# Tuning a nanobody against RelE, mutation by mutation

The target is the addiction module toxin RelE from Mucilaginibacter: MYRLVVLKSAAEDIKESAKWYEEQKEGLGKRFKSQVLHKLNNVQRNPLLYAVKFSEQFRFAQVDVFPFLIVFEIVGDEVRVNSVFHTSRNPSRF

The starting binder is a 117-residue nanobody: QVQLVESGGGLVQAGDSLRLSCAASGRTFSIVVMGWFRQAPGKERERVASILMKTGRTDYADSVKGRFTISRDNAKRTLYLQMNTLKPEDTAVYYCAAMVSLDTYYWGQGTQVTVSS

Predicted structure:
């Protein structure tokens, strides 16, 4: 239905983050990529379920388990993935 | 935590240009998207322009397209709004905003822009 287009910047984000996770624990990078791909498949199937925020164009999907957002746009019949961004959490200091 | 401080507002005449700045501090590497919003007296706050921090992709409200340009300098942690061909309708308090997650937004204090005819 929609064509999924993972832009170079997003592909690099996934590669870099997966490498970092694999360095922390064997298999964790693979799990990260699996969760990203799972969410990308859901976005491709039903991109309009992810409302625009902060803009009239940019949409965001939360990766399961990992603190990452998939940032994408709908352009015609394409879902264009701009980035896979590590979300901010206020780290517990208490 | 992210702190945002706007500057560059003021009183100008219609047709003039003005550049707003927003200095960001704190955990700025976590900002997904930044933008400028404005609120005129008695009106709802409205979106002006947005920029994805990672890629530089921009989005503009129709009312400012061709006149305003959003940009950022990641090294200086600063967001800009270049406002050209200002009109009295652009009179508002302008706010810088940052989104760090789906539910977490930070806002500056606002800077007044007044455009006289």
């Amino acid at each position: 239905m929609y064509r999924l287009v993972v832009l170079k910047s997003a592909a690099e984000d996934i590669k870099e983050s997966a490498k970092w996770y694999e360095e922390q624990k064997e298999g964790l990078g693979k799990r990260f990529k699996s969760q990203v791909l799972h969410k990308l498949n859901n976005v491709q199937r039903n991109p309009l379920l992810y409302a625009v925020k902060f803009s009239e164009q940019f949409r965001f999907a939360q990766v399961d388990v990992f603190p990452f957002l998939i940032v994408f746009e709908i352009v015609g019949d394409e879902v264009r993935v701009n980035s896979v961004f590590h979300t901010s959490r206020n780290p517990s200091r208490f | 935590q992210v702190q945002l401080v706007e500057s560059g507002g003021g009183l100008v005449q219609a047709g003039d240009s003005l550049r707003l700045s927003c200095a960001a501090s704190g955990r700025t590497f976590s900002i997904v998207v930044m933008g400028w919003f404005r609120q005129a007296p008695g009106k709802e706050r409205e979106r002006v322009a947005s920029i994805l921090m990672k890629t530089g992709r921009t989005d503009y409200a129709d009312s400012v397209k061709g006149r305003f340009t959003i940009s950022r300098d990641n090294a200086k942690r600063t967001l800009y709004l270049q406002m050209n061909t200002l009109k009295p309708e652009d009179t508002a308090v302008y706010y810088c905003a940052a989104m760090v997650s789906l539910d977490t937004y930070y806002w500056g204090q606002g800077t007044q822009v007044t455009v006289s005819s």

The site centres on the target's F54, F58, F60, L69, V71 and F85, a hydrophobic patch accompanied by acidic D13, E56 and E73. The nanobody covers it with its three CDR loops and part of its framework. Numbering is sequential along each chain and follows no antibody scheme.

Every structure and binding outcome here is computed rather than measured. Each step mutates the reference, the best design so far, and mutations carry forward only if they improve on it.

## 1. V32F

Problem: What does an aromatic ring do in CDR1, as V32F?

Solution: The mutant is predicted to bind more weakly. Valine rests against target F60 and F85. Phenylalanine keeps F85 and reaches L69 and T87 but leaves F60, suggesting that the ring cannot settle where valine sits.

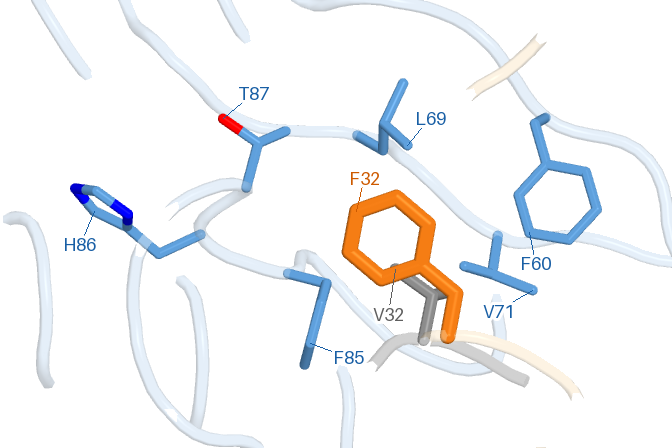
V32F is shown with the old side chain gray, the new one orange, and target residues including F60, L69, F85 and T87 blue. Throughout, dashed lines are the polar contacts of just the one model drawn; only those that persist from model to model count as bonds in the text.

## 2. S30Q and I31W

Problem: How do two larger CDR1 residues, S30Q and I31W, fare?

Solution: Predicted binding is essentially unchanged, so the reference stays. Glutamine lies against target F85, and its backbone hydrogen-bonds to target S88. Tryptophan, like isoleucine, only grazes F85, so its bulk appears to go unused.

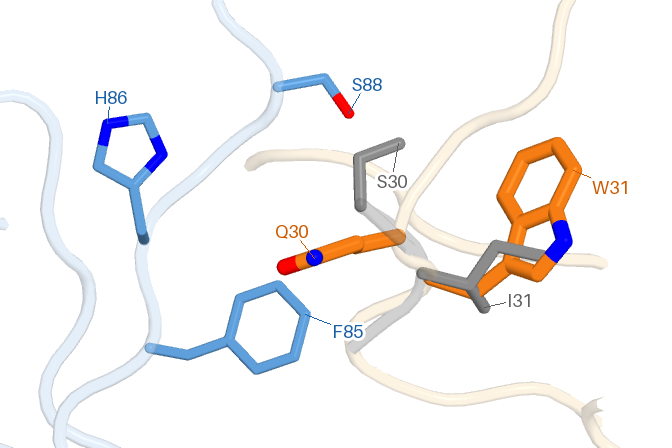
S30Q and I31W appear beside target F85, H86 and S88.

## 3. L52V

Problem: What happens when L52V shortens a CDR2 side chain?

Solution: Predicted binding is sharply reduced. Leucine spans target F58, V71 and N82, while valine falls short of N82. Both are hydrophobic, so reach and shape probably make the difference.

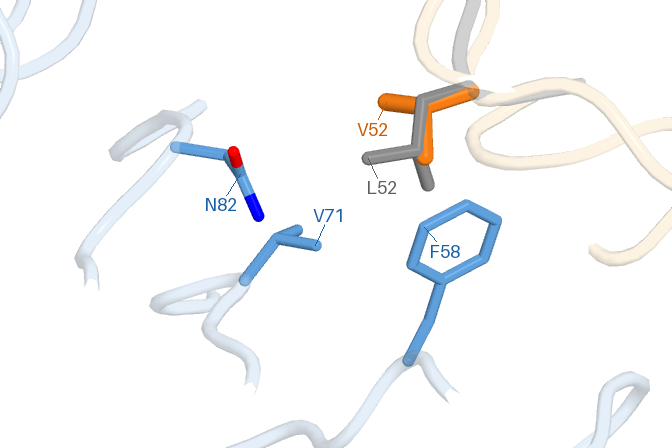
L52V is drawn with target F58, V71 and N82.

## 4. V32M and V100N

Problem: What comes of pairing V32M in CDR1 with V100N in CDR3?

Solution: This is a much poorer predicted binder. Methionine keeps target F60 and F85 and adds L69, but asparagine finds no lasting partner. Binder L102 comes away from target K53 and F60, and binder D59 loses its hydrogen bond to the target backbone. Either mutation could be responsible.

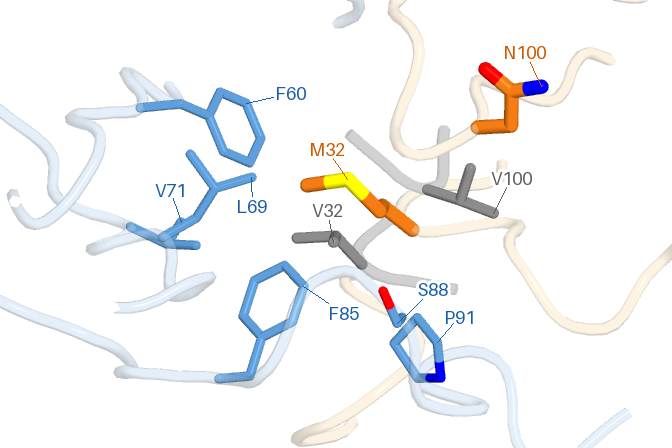
V32M and V100N are shown near target F60, L69, F85 and S88.

## 5. S30D

Problem: How does CDR1 respond to the negative charge of S30D?

Solution: The mutation is predicted to be deleterious. Serine skims target F85 and S88, whereas aspartate leans on S88 alone. It forms no salt bridge, so partly shielding its charge from water may be an uncompensated cost.

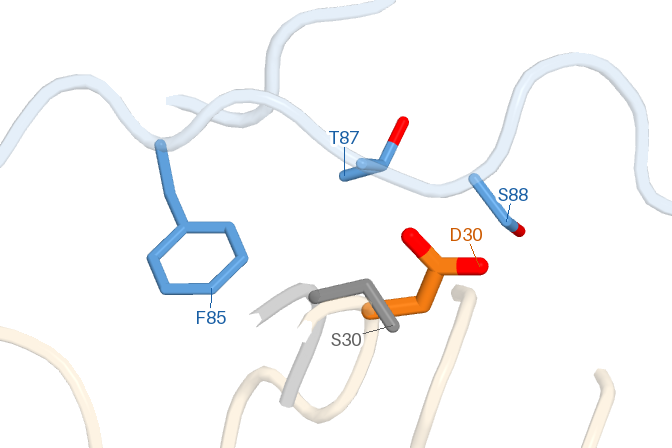
S30D appears with target F85, T87 and S88.

## 6. G35S

Problem: What follows when G35S adds a small side chain at the end of CDR1?

Solution: The design is predicted to bind far more weakly. Glycine lies at the edge of target F54, while serine makes no stable target contact. The nanobody shifts, separating binder F37 from target F54 and binder L52 from target F58. Glycine may leave room that the original packing needs.

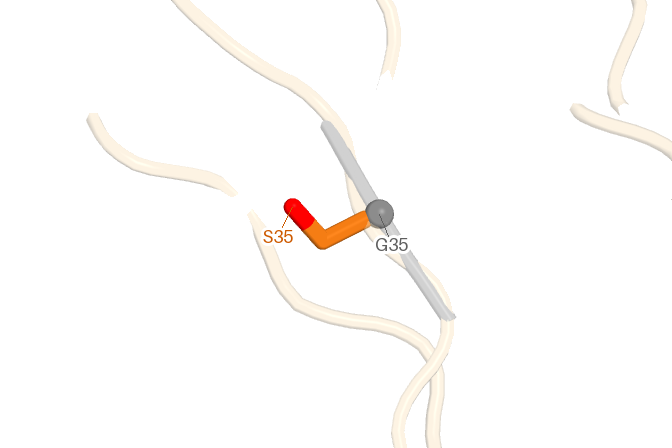
G35S is shown with the old binder laid onto the new pose.

## 7. L52D and Y105T

Problem: What is the effect of L52D in CDR2 with Y105T in CDR3?

Solution: Predicted binding is greatly reduced. Threonine still meets target F54, as tyrosine does, but aspartate holds only target F58 and drops V71 and N82. A charge on this greasy surface is the likelier cause, though the two mutations are not tested separately.

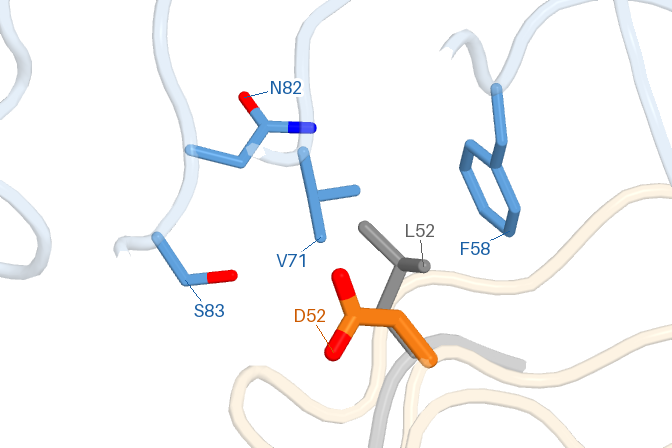
L52D is drawn among target F58, V71, N82 and S83.

## 8. F29I and S30A

Problem: Where do F29I and S30A, both in CDR1, take the design?

Solution: It is predicted to bind more tightly and becomes the reference. Alanine nestles against target F85, which serine only skims, and a methyl group plausibly suits that ring better than a hydroxyl. Binder position 29 stays peripheral, trading a faint contact with F85 for one with target S88. The gain belongs to the pair, and comes despite binder R27 nearing the target's like-charged R93.

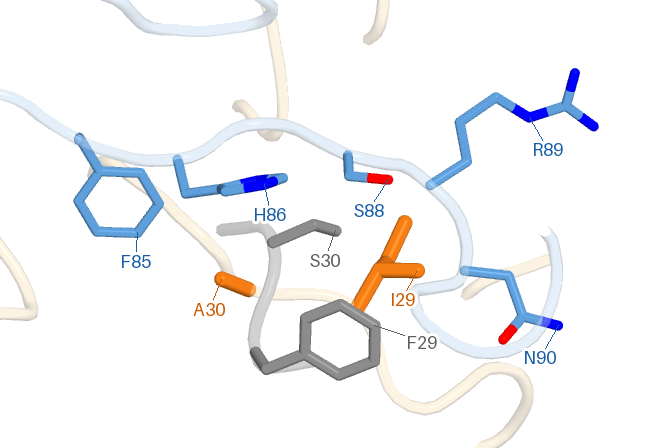
F29I and S30A appear near target F85 and S88, with the old binder laid onto the new pose.

## 9. L52F and T58D

Problem: How does CDR2 take L52F together with T58D?

Solution: The pair is predicted to be strongly deleterious. Phenylalanine keeps target V71 but exchanges F58 and N82 for S83. Aspartate loses threonine's light touch on target F58, and neighbouring binder D59 leaves that ring too. Uncovering F58 may explain the result.

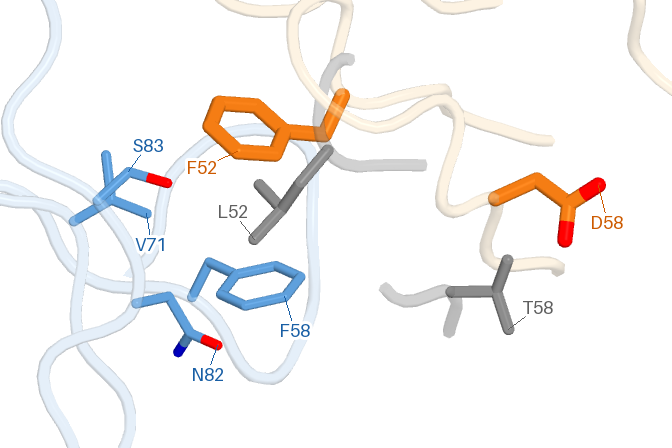
L52F and T58D are shown with target F58, V71, N82 and S83.

## 10. I29L and R57K

Problem: What do the conservative mutations I29L in CDR1 and R57K in CDR2 do?

Solution: They give a poorer predicted binder. Lysine preserves arginine's packing against target F58 and its salt bridge to E73, while leucine stays marginal, now near target N90. The contacts offer no clear explanation.

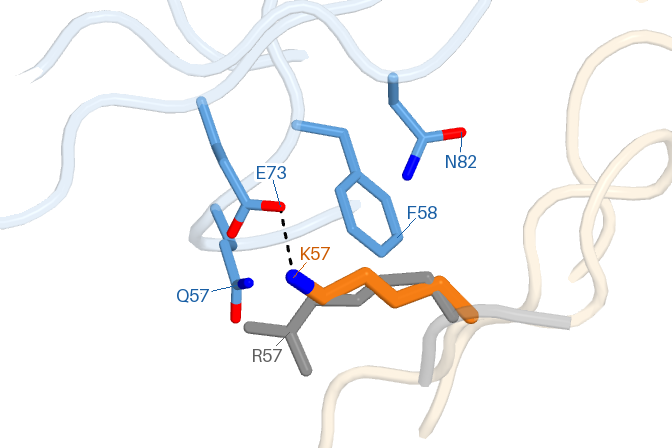
R57K appears beside target Q57, F58, E73 and N82.

## 11. V32L and V33A

Problem: What if V32L and V33A redistribute bulk within CDR1?

Solution: Predicted binding is reduced. In the current reference, both valines touch target F60. Leucine retains target L69 and F85, and alanine retains target F54, but neither holds F60, which is a plausible source of the loss.

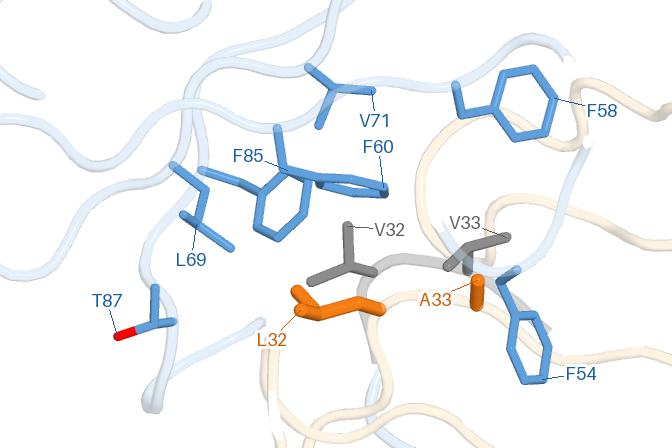
V32L and V33A are drawn with target F54, F60, L69 and F85.

## 12. V33I and Y105S

Problem: How does V33I in CDR1 combine with Y105S in CDR3?

Solution: Predicted binding is improved, making this the new reference. Isoleucine's extra carbon lets it reach target F58 as well as F54 and F60, while serine largely gives up tyrosine's contact with F54. Binder A24, I31 and M34 also pick up target F94. Fuller packing among these rings may drive the gain, but neither mutation is isolated.

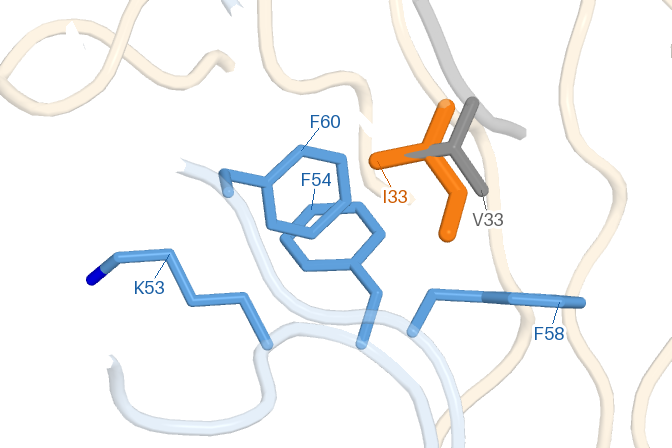
V33I is shown with target K53, F54, F58 and F60.

## 13. V32F

Problem: How does V32F behave in the updated CDR1?

Solution: The mutant is predicted to bind much more weakly. As in step 1, the ring gains target T87 at the expense of F60. This time binder A30 also parts from target F85, and binder L52 from F60, so the bulk seems to disturb the surrounding packing.

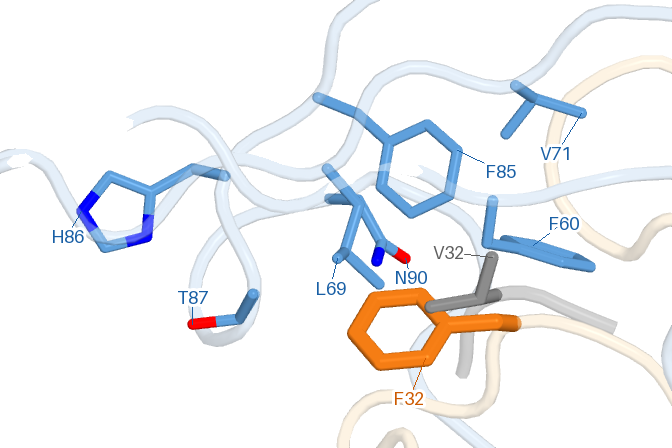
V32F appears among target F60, L69, F85 and T87.

## 14. M34F and S105M

Problem: What results from M34F in CDR1 plus S105M in CDR3?

Solution: The outcome is a far poorer predicted binder. Phenylalanine keeps the contact with target F94, and the new methionine restores packing against target F54. These contacts do not account for the drop. Binder position 34 usually faces the nanobody's core, where a rigid ring might cause strain.

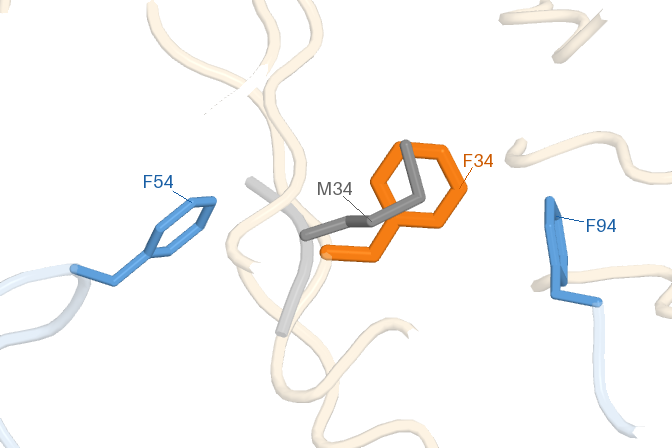
M34F is drawn with target F54 and F94.

## 15. I33P

Problem: What does proline do in CDR1, as I33P?

Solution: It is predicted to be highly deleterious. Proline touches target F60 and F85 but abandons F54 and F58. The binder moves, and its A24 and I31 lose target F94. Proline's constrained backbone and missing amide hydrogen probably compound the loss of isoleucine's reach.

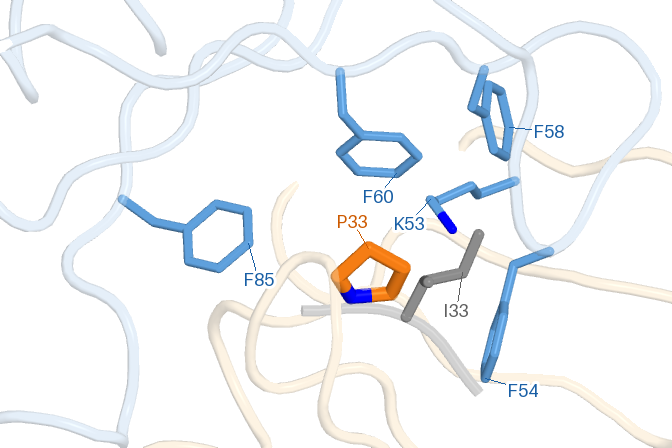
I33P is shown near target F54, F58, F60 and F85.

## 16. K54R

Problem: What happens when K54R swaps one positive CDR2 residue for another?

Solution: The mutation is predicted to be beneficial and joins the reference. Lysine pairs with target D13 and lies against F85. Arginine keeps both, adding a salt bridge to target E12, a hydrogen bond to the S9 backbone and packing against S83. Its broad guanidinium group can serve several partners at once, apparently outweighing the nearby positive charge of target R93.

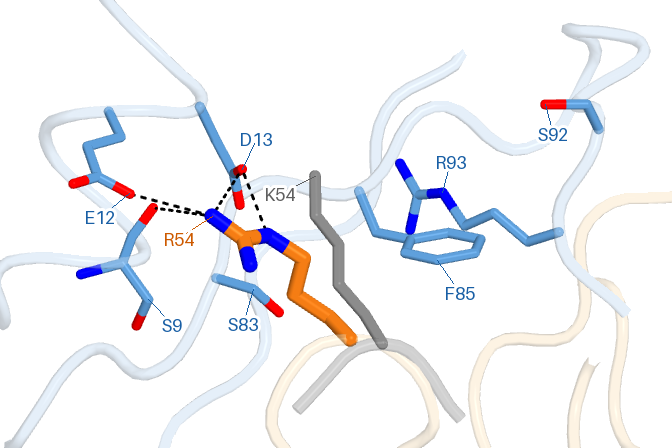
K54R appears with target S9, E12, D13, S83, F85 and R93.

## 17. R57S and D59P

Problem: How do R57S and D59P, further along CDR2, turn out?

Solution: The design is predicted to bind more weakly. Both positions keep their packing, but serine loses the salt bridge to target E73, and proline loses the hydrogen bond to the target's E56 backbone. Binder I33 also slips off target F58. The missing polar links are a likely cause.

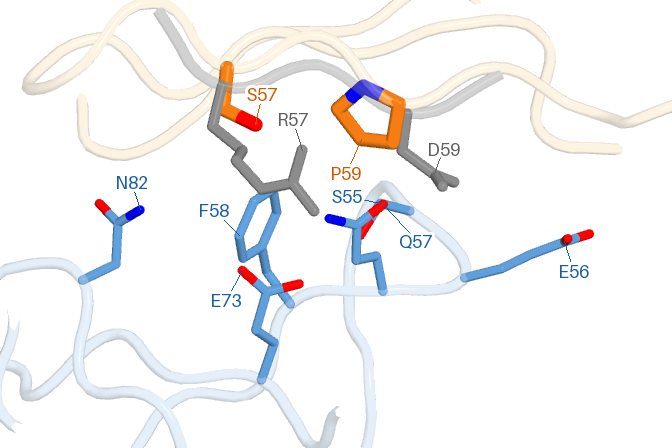
R57S and D59P are drawn with target S55, E56, F58 and E73.

## 18. G35M and L52M

Problem: What do two methionines, G35M in CDR1 and L52M in CDR2, bring?

Solution: Predicted binding is heavily reduced. Binder M35 reaches target F54, but binder S50 loses both its packing and its hydrogen bond there, which suggests crowding. Binder M52 keeps target F58 and V71 while losing F60 and N82. Both changes could contribute.

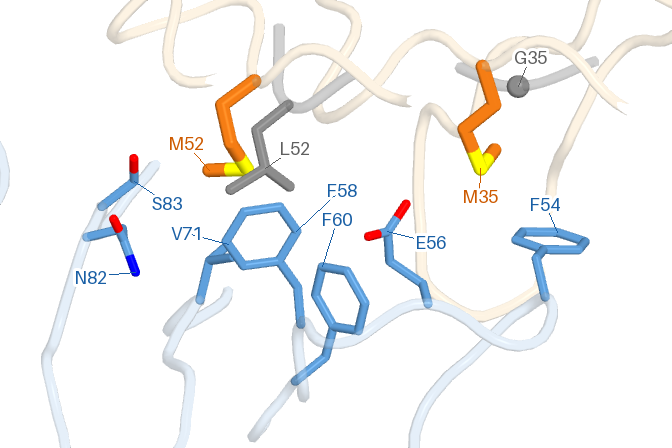
G35M and L52M are shown with target F54, F58, F60, V71 and N82.

## The resulting design

The best design is the reference from step 16: QVQLVESGGGLVQAGDSLRLSCAASGRTIAIVIMGWFRQAPGKERERVASILMRTGRTDYADSVKGRFTISRDNAKRTLYLQMNTLKPEDTAVYYCAAMVSLDTSYWGQGTQVTVSS

It carries F29I, S30A, V33I, K54R and Y105S, and is predicted to bind much more tightly than the starting nanobody, with a confidently modelled interface.

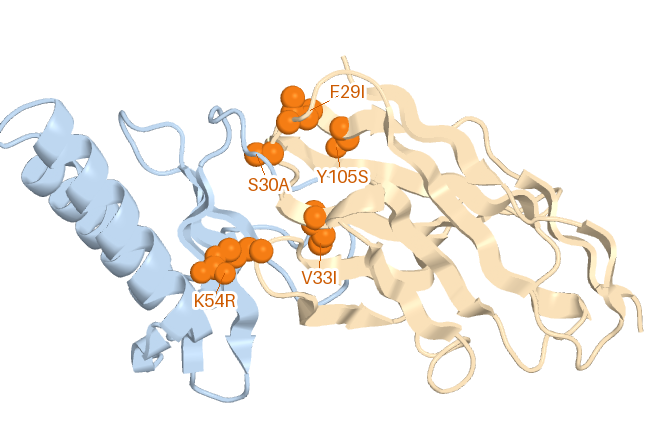
The final complex shows the target in pale blue and the binder in pale orange, with side chains that differ from the start as orange spheres.

## What RelE wants from a binder

At the centre, the predictions favor closely fitted aliphatic side chains against the target's aromatic rings. Binder V32 covers target F60, L69 and F85, binder I33 links target F54, F58 and F60, and binder L52 spans target F58, F60, V71 and N82. Binder F37, S50, A97 and M99 surround target F54, with G35 apparently leaving them room. Further out, a small nonpolar A30 on the binder meets target F85, and binder A24, I31 and M34 gather around target F94.

Around this core, the predictions favor complementary polar groups: arginine at binder position 54 for target E12 and D13, arginine at 57 for target E73, and aspartate at 59 for the backbone of target E56. Binder R47, never varied, also pairs with E56.

The changes to avoid, some seen only in pairs, are extra bulk at binder position 32, alanine or proline at 33, a ring at 34, a side chain at 35, aspartate at 30, and replacing the leucine at 52. In these models, a new contact seldom pays when it disrupts packing that already fits.